# Single substitutions in an antibody Fv against a DUF1488 family protein

## Sequences and binding site

The target was a DUF1488 family protein from Xanthomonadaceae, part of a family named as a domain of unknown function. The binder was an antibody Fv, a heavy variable domain (H:) paired with a light one (L:). Residues are numbered sequentially along each chain, not by an antibody scheme.

Target sequence: MNAIFTGKGTETLEGYSFQVRFLGREIACLVSSEALQDIDPENRFNSAEQQFLANQRHFVDQAERTIIAAIPAAVRVA

Starting binder sequence: VH: EVQLVESGGGLVQPGGSLRLSCAASGFTFDNYYMHWVRQSPGKGLEWVARINVDFGITRYADSVKGRFTISADTSKNTAYLQMNSLRAEDTAIYYCSRSPILGHGLLDYWGQGTLVTVSS VL: DIQMTQSPILLSASVGDRVTITCRASQDINILLAWYQQRTNGSPRLLIYSASRLQSGVPSRFSGSRSGTDFTLTISSLQPEDEADYYCQQSLGGIYTFGAGTKVEIK

Backbone model:
């Protein structure tokens, strides 16, 4: 099952915190202002929420890969 | 085990070129920014460049813009720093480091460094 | 350009002392400040990120704090292995700037 954005997020001092549902869990993820601006530098004056929402598929996909990578390699291989 | 191993340092004349490599292992490479940071006795630590390995987006310190190019090869889990038009003030130990694209993104692992000496 | 002014340049203290190192940013950088330790002949090691968050594996005697653009690294009880250079680093806007460093010596 792919990760999905739950619609819950908040602007933080570091960027934007957003919640994904993945593997039966709701997981909080953080994307920095730096990472938001890498994809869409022309919109750097928009709020962090607007920058996230404009490219949310990329960040949700990145969140999925990051969550998968946090599972210990021994568990994944077995 | 996360490992970063720099190579390619050496002695080079002013105006010359050198290519540094940073071989990465023990983590999912395209979840990270890769960075080069250099250290010299006169200037301490100086950030040089970074690459968002996932999207290929780069940033450079003003002191190296137009002369240095950072790149990454995900098939080899390796970042590179191409250094052109080298100057004496580029003499330093060059470290590679990483920071996560998502999460609290700081330079959490560093390699051992490789020495670049620019001298006539 | 964001400048990071770090003080003192050199600090000499005894084992068990409380040590503070300060770093001032030339403009508001929010909490985007990290602290690094570098022992002689070693690579930098991340201690504190986001101004006050302790990196995994770092002893709890290390702490960080922020007041506006002033940031402080505190070692609550100095240990022999804490003899090192310490650097602050800002990361606002994806352009990183380090302080000039503080050398901590054991008397």

The structures were modelled, and whether each substitution strengthened, weakened or preserved binding was likewise computed, not measured.

The modelled site on the target combined helical residues, including the acids E34 and D38, the polar Q62 and the basic R65, with strand residues L30 and V31 and loop residues L13 and E14. In the starting design, H:Y33, H:R50, H:N52 and H:R59 addressed the acidic pair, H:D54 formed a salt bridge with target R65, and CDR-H3 covered target L30, V31, Q62 and A63. The light chain lay against target L13 and E14. Each variant below was compared with the reference, meaning the best design up to that point.

## H:G103L in CDR-H3

H:G103 had no side chain to offer the target; its backbone hydrogen-bonded to the backbone of target L30, on a strand. The substitution placed a leucine there. The variant was expected to be a much weaker binder, and the starting design stayed the reference. The model no longer placed L103 with any confidence. A likely reason is bulk: a leucine side chain needs room where glycine needed almost none.

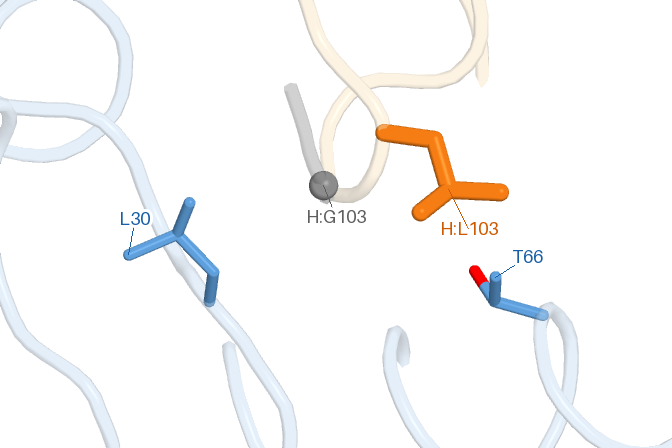
Close-up of H:G103L, with the old side chain in gray, the new one in orange and target residues L30 and T66 in blue. Here and below, any dashes link polar atoms that lie close in one sampled model; some don't hold up in repeat predictions, and the text doesn't count them.

## H:L102F in CDR-H3

Next to that glycine, H:L102 packed on target V31, Q62 and A63, a largely nonpolar patch between strand and helix. The substitution exchanged leucine for the larger, aromatic phenylalanine. By the score, this variant was far inferior, so the reference was kept. F102 had no reliably predicted position. Since both residues are hydrophobic, the extra size of the ring is the likelier problem.

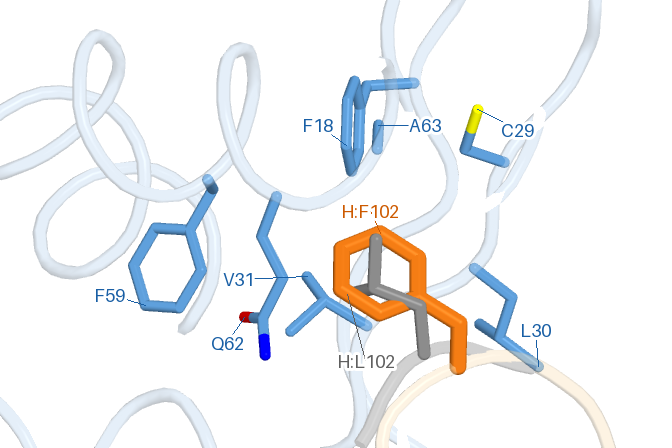
Close-up of H:L102F with target residues F18, C29, L30, V31, F59, Q62 and A63.

## H:N31D in CDR-H1

H:N31 hydrogen-bonded to target Q62. The substitution replaced its neutral amide with a carboxylate of similar size. The variant was a far better predicted binder and became the new reference. D31 kept the hydrogen bond to target Q62, packed on Q62 and R65, and added a salt bridge with R65. Opposite charges probably account for much of the gain, although other contacts shifted too: H:D54 lost its own salt bridge with R65, while L:N30 gained a hydrogen bond to target E14 and L:L92 came to pack on target L13.

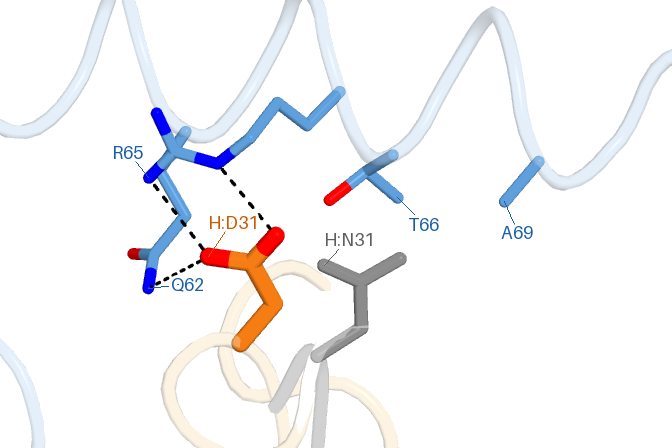
Close-up of H:N31D with target residues Q62, R65, T66 and A69.

## H:D30T in CDR-H1

Beside the new aspartate, H:D30 came only marginally near target Q62. The substitution removed its negative charge and left a small polar threonine. The model rated this variant more likely to bind, by a clear margin, and it was carried forward as the reference. T30 touched Q62 just as lightly as its predecessor, so the contacts do not explain the improvement.

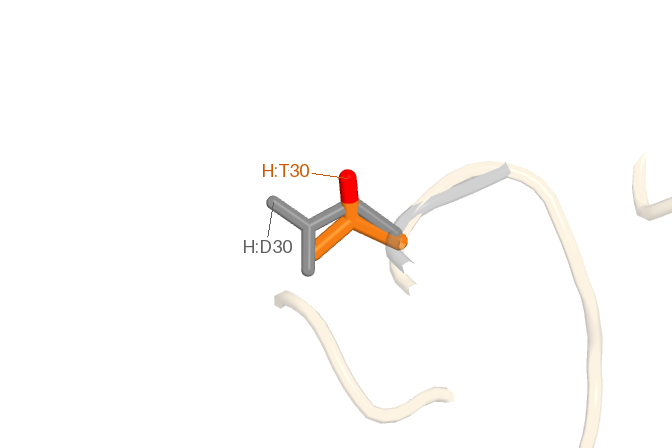
Close-up of H:D30T, where no target residue is close enough to be drawn.

## L:Y49H in the light-chain framework

L:Y49 is a framework residue with no lasting contact to the target. The substitution put histidine in place of tyrosine. Predicted binding was essentially unchanged, and the reference was retained. H49 made no steady target contact either, which fits a position outside the working interface.

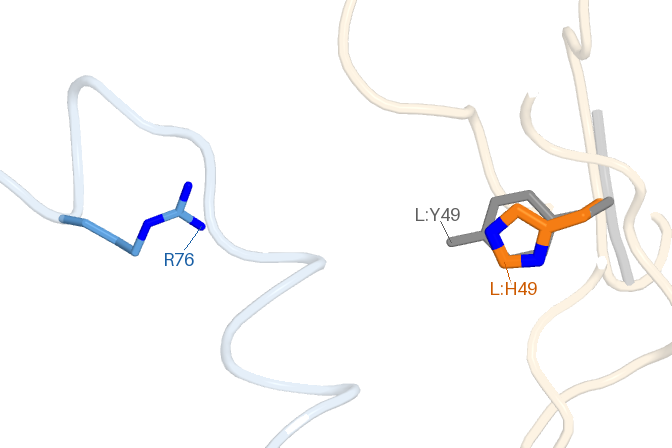
Close-up of L:Y49H with target residue R76.

## H:F55W in CDR-H2

H:F55 packed on target D38, I39 and H58, laying an aromatic ring across a helical surface. The substitution kept the aromatic character but enlarged the side chain to tryptophan. It was expected to hurt binding badly, and the reference did not change. The model gave W55 no dependable placement. Aromaticity was preserved, so the added bulk is the plausible cause.

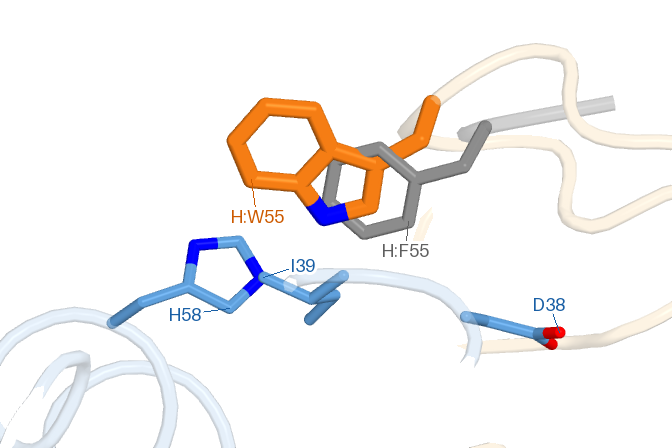
Close-up of H:F55W with target residues D38, I39 and H58.

## H:F55M in CDR-H2

At the same position, again starting from phenylalanine and its contacts with target D38, I39 and H58, the substitution introduced methionine, which is hydrophobic but flexible and not aromatic. This variant too was much less likely to bind, by the model, and was not adopted. M55 packed only on target I39. Elsewhere H:R50 gained salt bridges with target E34 and D38, but H:D31 lost its hydrogen bond to Q62 and its packing on R65, and L:N30 lost its hydrogen bond to E14. Losing the ring, and with it contact to D38 and H58, probably cost more than the new salt bridges returned.

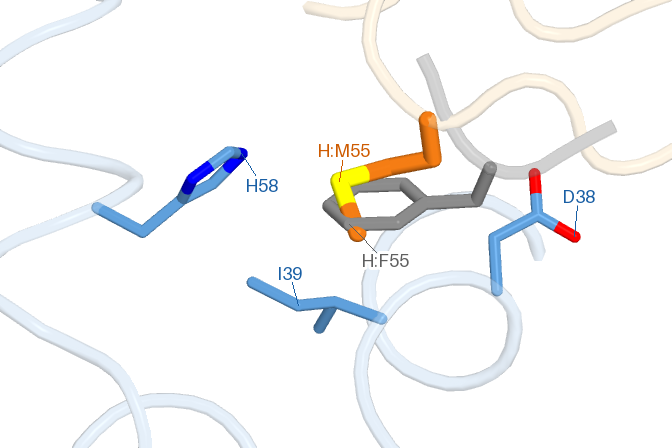
Close-up of H:F55M with target residues D38, I39 and H58.

## H:T28D in CDR-H1

H:T28 only grazed target R65, the basic residue already paired with H:D31. The substitution added a negative charge. The variant was a far poorer predicted binder, leaving the reference in place. This happened even though D28 formed a salt bridge with target R65. The contacts do not explain the drop; they show only that a further acid facing this arginine was no guarantee of a better prediction.

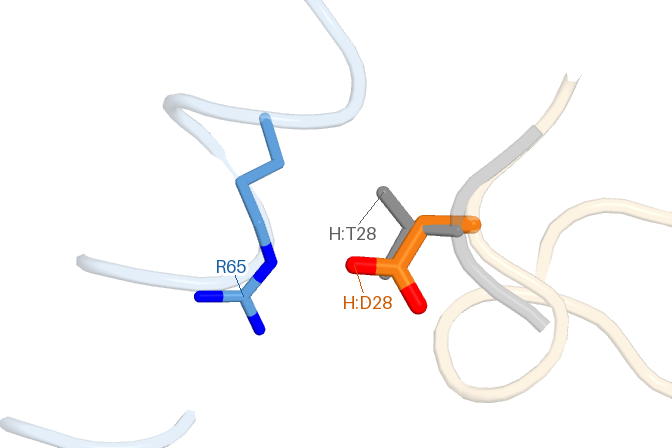
Close-up of H:T28D with target residue R65.

## H:L102E in CDR-H3

H:L102 still packed on target V31, Q62 and A63. This time the substitution brought in glutamate, which is charged. The variant was inferior by a wide margin, and leucine remained in the reference. No confident position emerged for E102. A carboxylate is costly to bury against nonpolar residues such as V31 and A63, which probably explains the result.

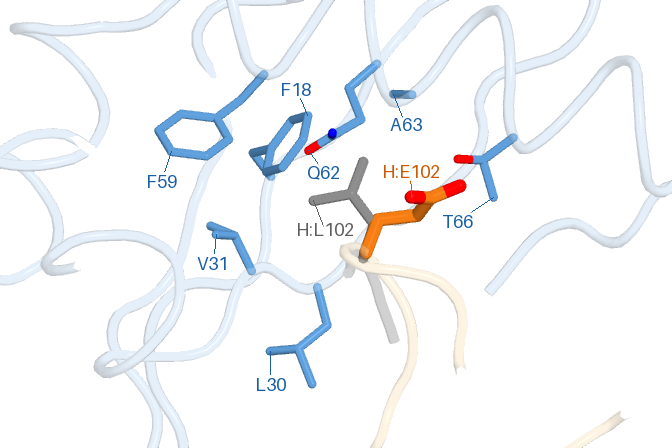
Close-up of H:L102E, with the variant laid onto the earlier design's pose, and target residues F18, L30, V31, F59, Q62, A63 and T66.

## H:Y33W in CDR-H1

H:Y33 both packed on and hydrogen-bonded to target D38, one of the two helical acids at the centre of the site. The substitution exchanged tyrosine for the larger tryptophan, which has no hydroxyl group. It was expected to be a much weaker binder and was set aside. W33 could not be placed with confidence. Greater size, loss of the hydroxyl, or both may be responsible; this variant alone cannot separate them.

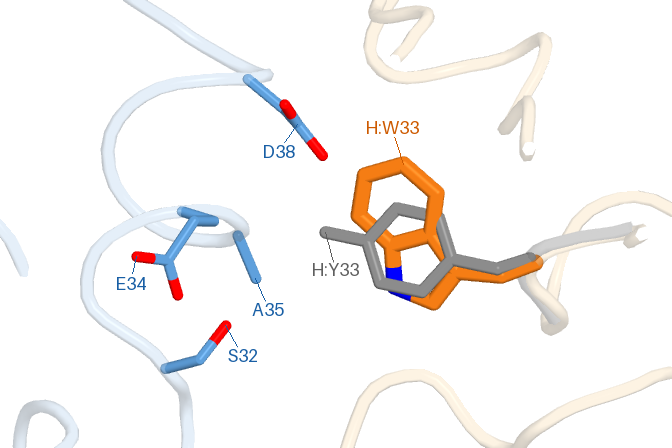
Close-up of H:Y33W, with the variant laid onto the earlier design's pose, and target residues S32, E34, A35 and D38.

## H:I101F in CDR-H3

H:I101 packed on target Q62, next to the patch covered by H:L102. The substitution replaced a branched aliphatic side chain with a larger aromatic one. The model judged the variant far less likely to bind, and the reference stood. The prediction for F101 was too uncertain to assign contacts. Both side chains are hydrophobic, so size or shape is the more probable difficulty.

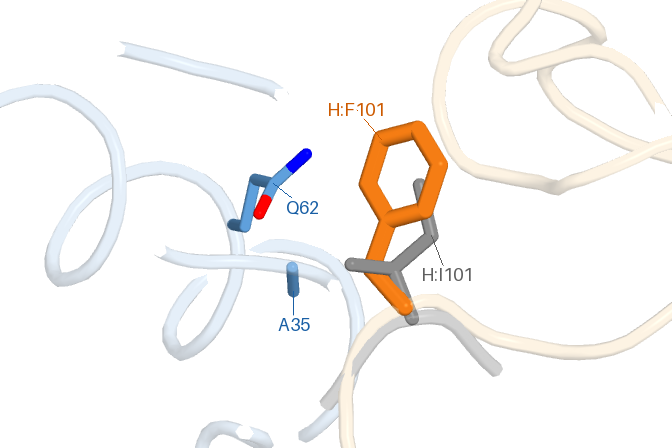
Close-up of H:I101F with target residues A35 and Q62.

## L:L92Y in CDR-L3

L:L92 packed on target L13 and E14, in the loop region met by the light chain. The substitution introduced tyrosine, adding a ring and a hydroxyl. This was a much poorer predicted binder, and L92 was retained. Y92 had no trustworthy pose. The bulkier side chain was probably hard to accommodate.

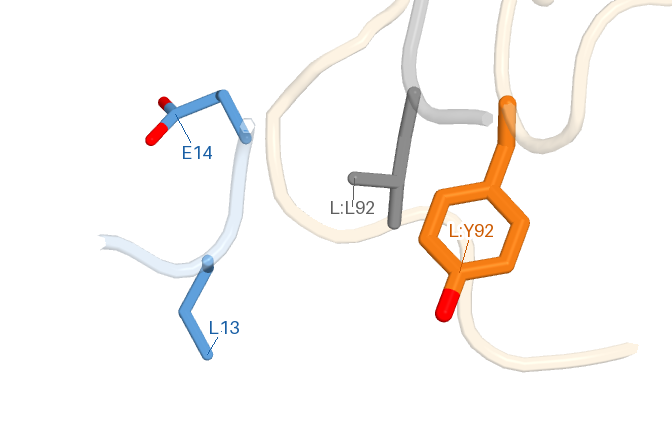
Close-up of L:L92Y with target residues L13 and E14.

## L:S56T in CDR-L2

L:S56 packed on target A73, a small helical residue at the edge of the site. The substitution added one methyl group while keeping the hydroxyl. Binding was predicted to stay about the same, so the reference was not replaced. T56 no longer held a steady contact with the target, which suggests that the serine's contact contributed little.

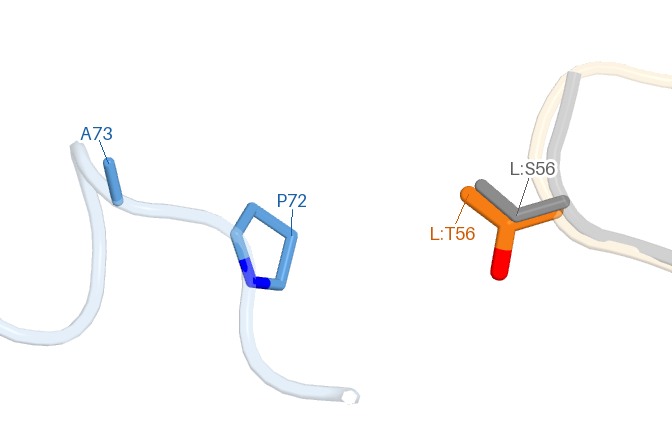
Close-up of L:S56T with target residues P72 and A73.

## L:L32I in CDR-L1

L:L32 packed on target E14. The substitution gave isoleucine, an isomer of leucine branched at a different point. The score barely separated the two, and the reference kept its leucine. I32 also packed on E14, as might be expected from side chains of equal size and similar hydrophobicity.

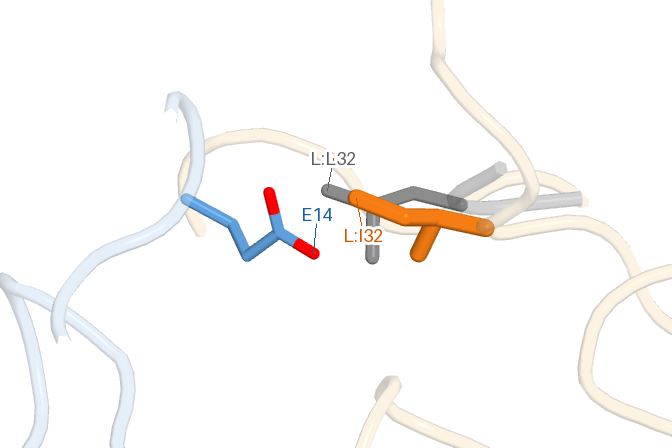
Close-up of L:L32I with target residue E14.

## L:Y49F in the light-chain framework

L:Y49, the framework residue without a steady target contact, was changed to phenylalanine, which removed only its hydroxyl. The variant was expected neither to help nor to hurt, and the reference carried on. F49 likewise made no steady contact, so the hydroxyl appears to have had no important role in binding.

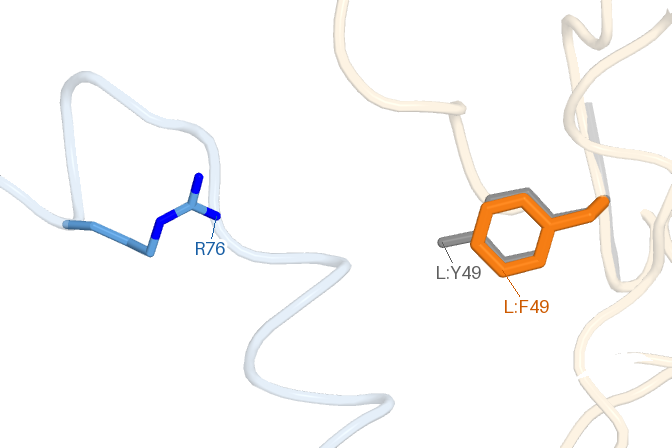
Close-up of L:Y49F with target residue R76.

## L:L92W in CDR-L3

L:L92, packed on target L13 and E14, was replaced by tryptophan, which is larger still than tyrosine. Predicted binding fell sharply, and the reference was unchanged. W92 again lacked a confident placement. Excess bulk would account for this result as well as for that of tyrosine.

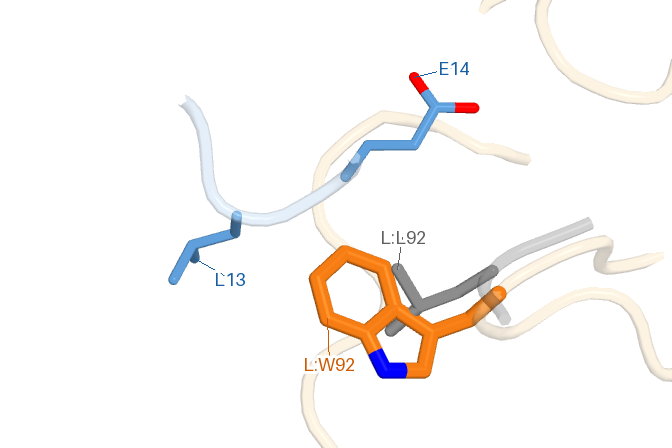
Close-up of L:L92W with target residues L13 and E14.

## The final design

The best design carried H:N31D and H:D30T, and was predicted to bind far more strongly than the starting design. Its modelled interface was confident.

Final binder sequence: VH: EVQLVESGGGLVQPGGSLRLSCAASGFTFTDYYMHWVRQSPGKGLEWVARINVDFGITRYADSVKGRFTISADTSKNTAYLQMNSLRAEDTAIYYCSRSPILGHGLLDYWGQGTLVTVSS VL: DIQMTQSPILLSASVGDRVTITCRASQDINILLAWYQQRTNGSPRLLIYSASRLQSGVPSRFSGSRSGTDFTLTISSLQPEDEADYYCQQSLGGIYTFGAGTKVEIK

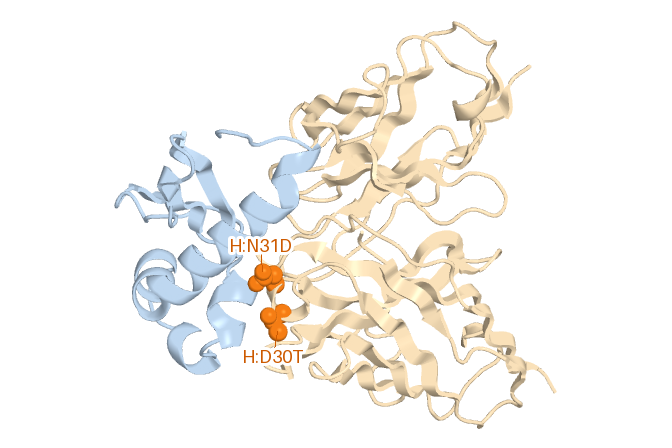
The whole final complex, with the target in pale blue, the binder in pale orange and the side chains that differ from the start as orange spheres.

## What this target favors in a binder

The predictions favored an acid at H:31, where aspartate met target R65 and Q62. They did not favor acids throughout CDR-H1: threonine was preferred to aspartate at H:30, and aspartate at H:28 was strongly disfavored despite its salt bridge, for reasons the contacts leave open.

Against target D38, the predictions favored tyrosine over tryptophan at H:33, and at H:55 an aromatic ring no larger than phenylalanine. H:N52 also hydrogen-bonded to D38, but was never varied.

CDR-H3 appeared closely fitted. The predictions favored glycine at H:103, whose backbone bonded to target L30, and medium-sized aliphatic side chains at H:101 and H:102; larger rings, and a charge at H:102, are best avoided. Leucine at L:92 followed the same pattern against target L13 and E14.

Conservative changes at L:32 and L:56, and both changes at L:49, made little predicted difference. One untested weakness remained: L:R53 lay close to target R76, which carries the same charge.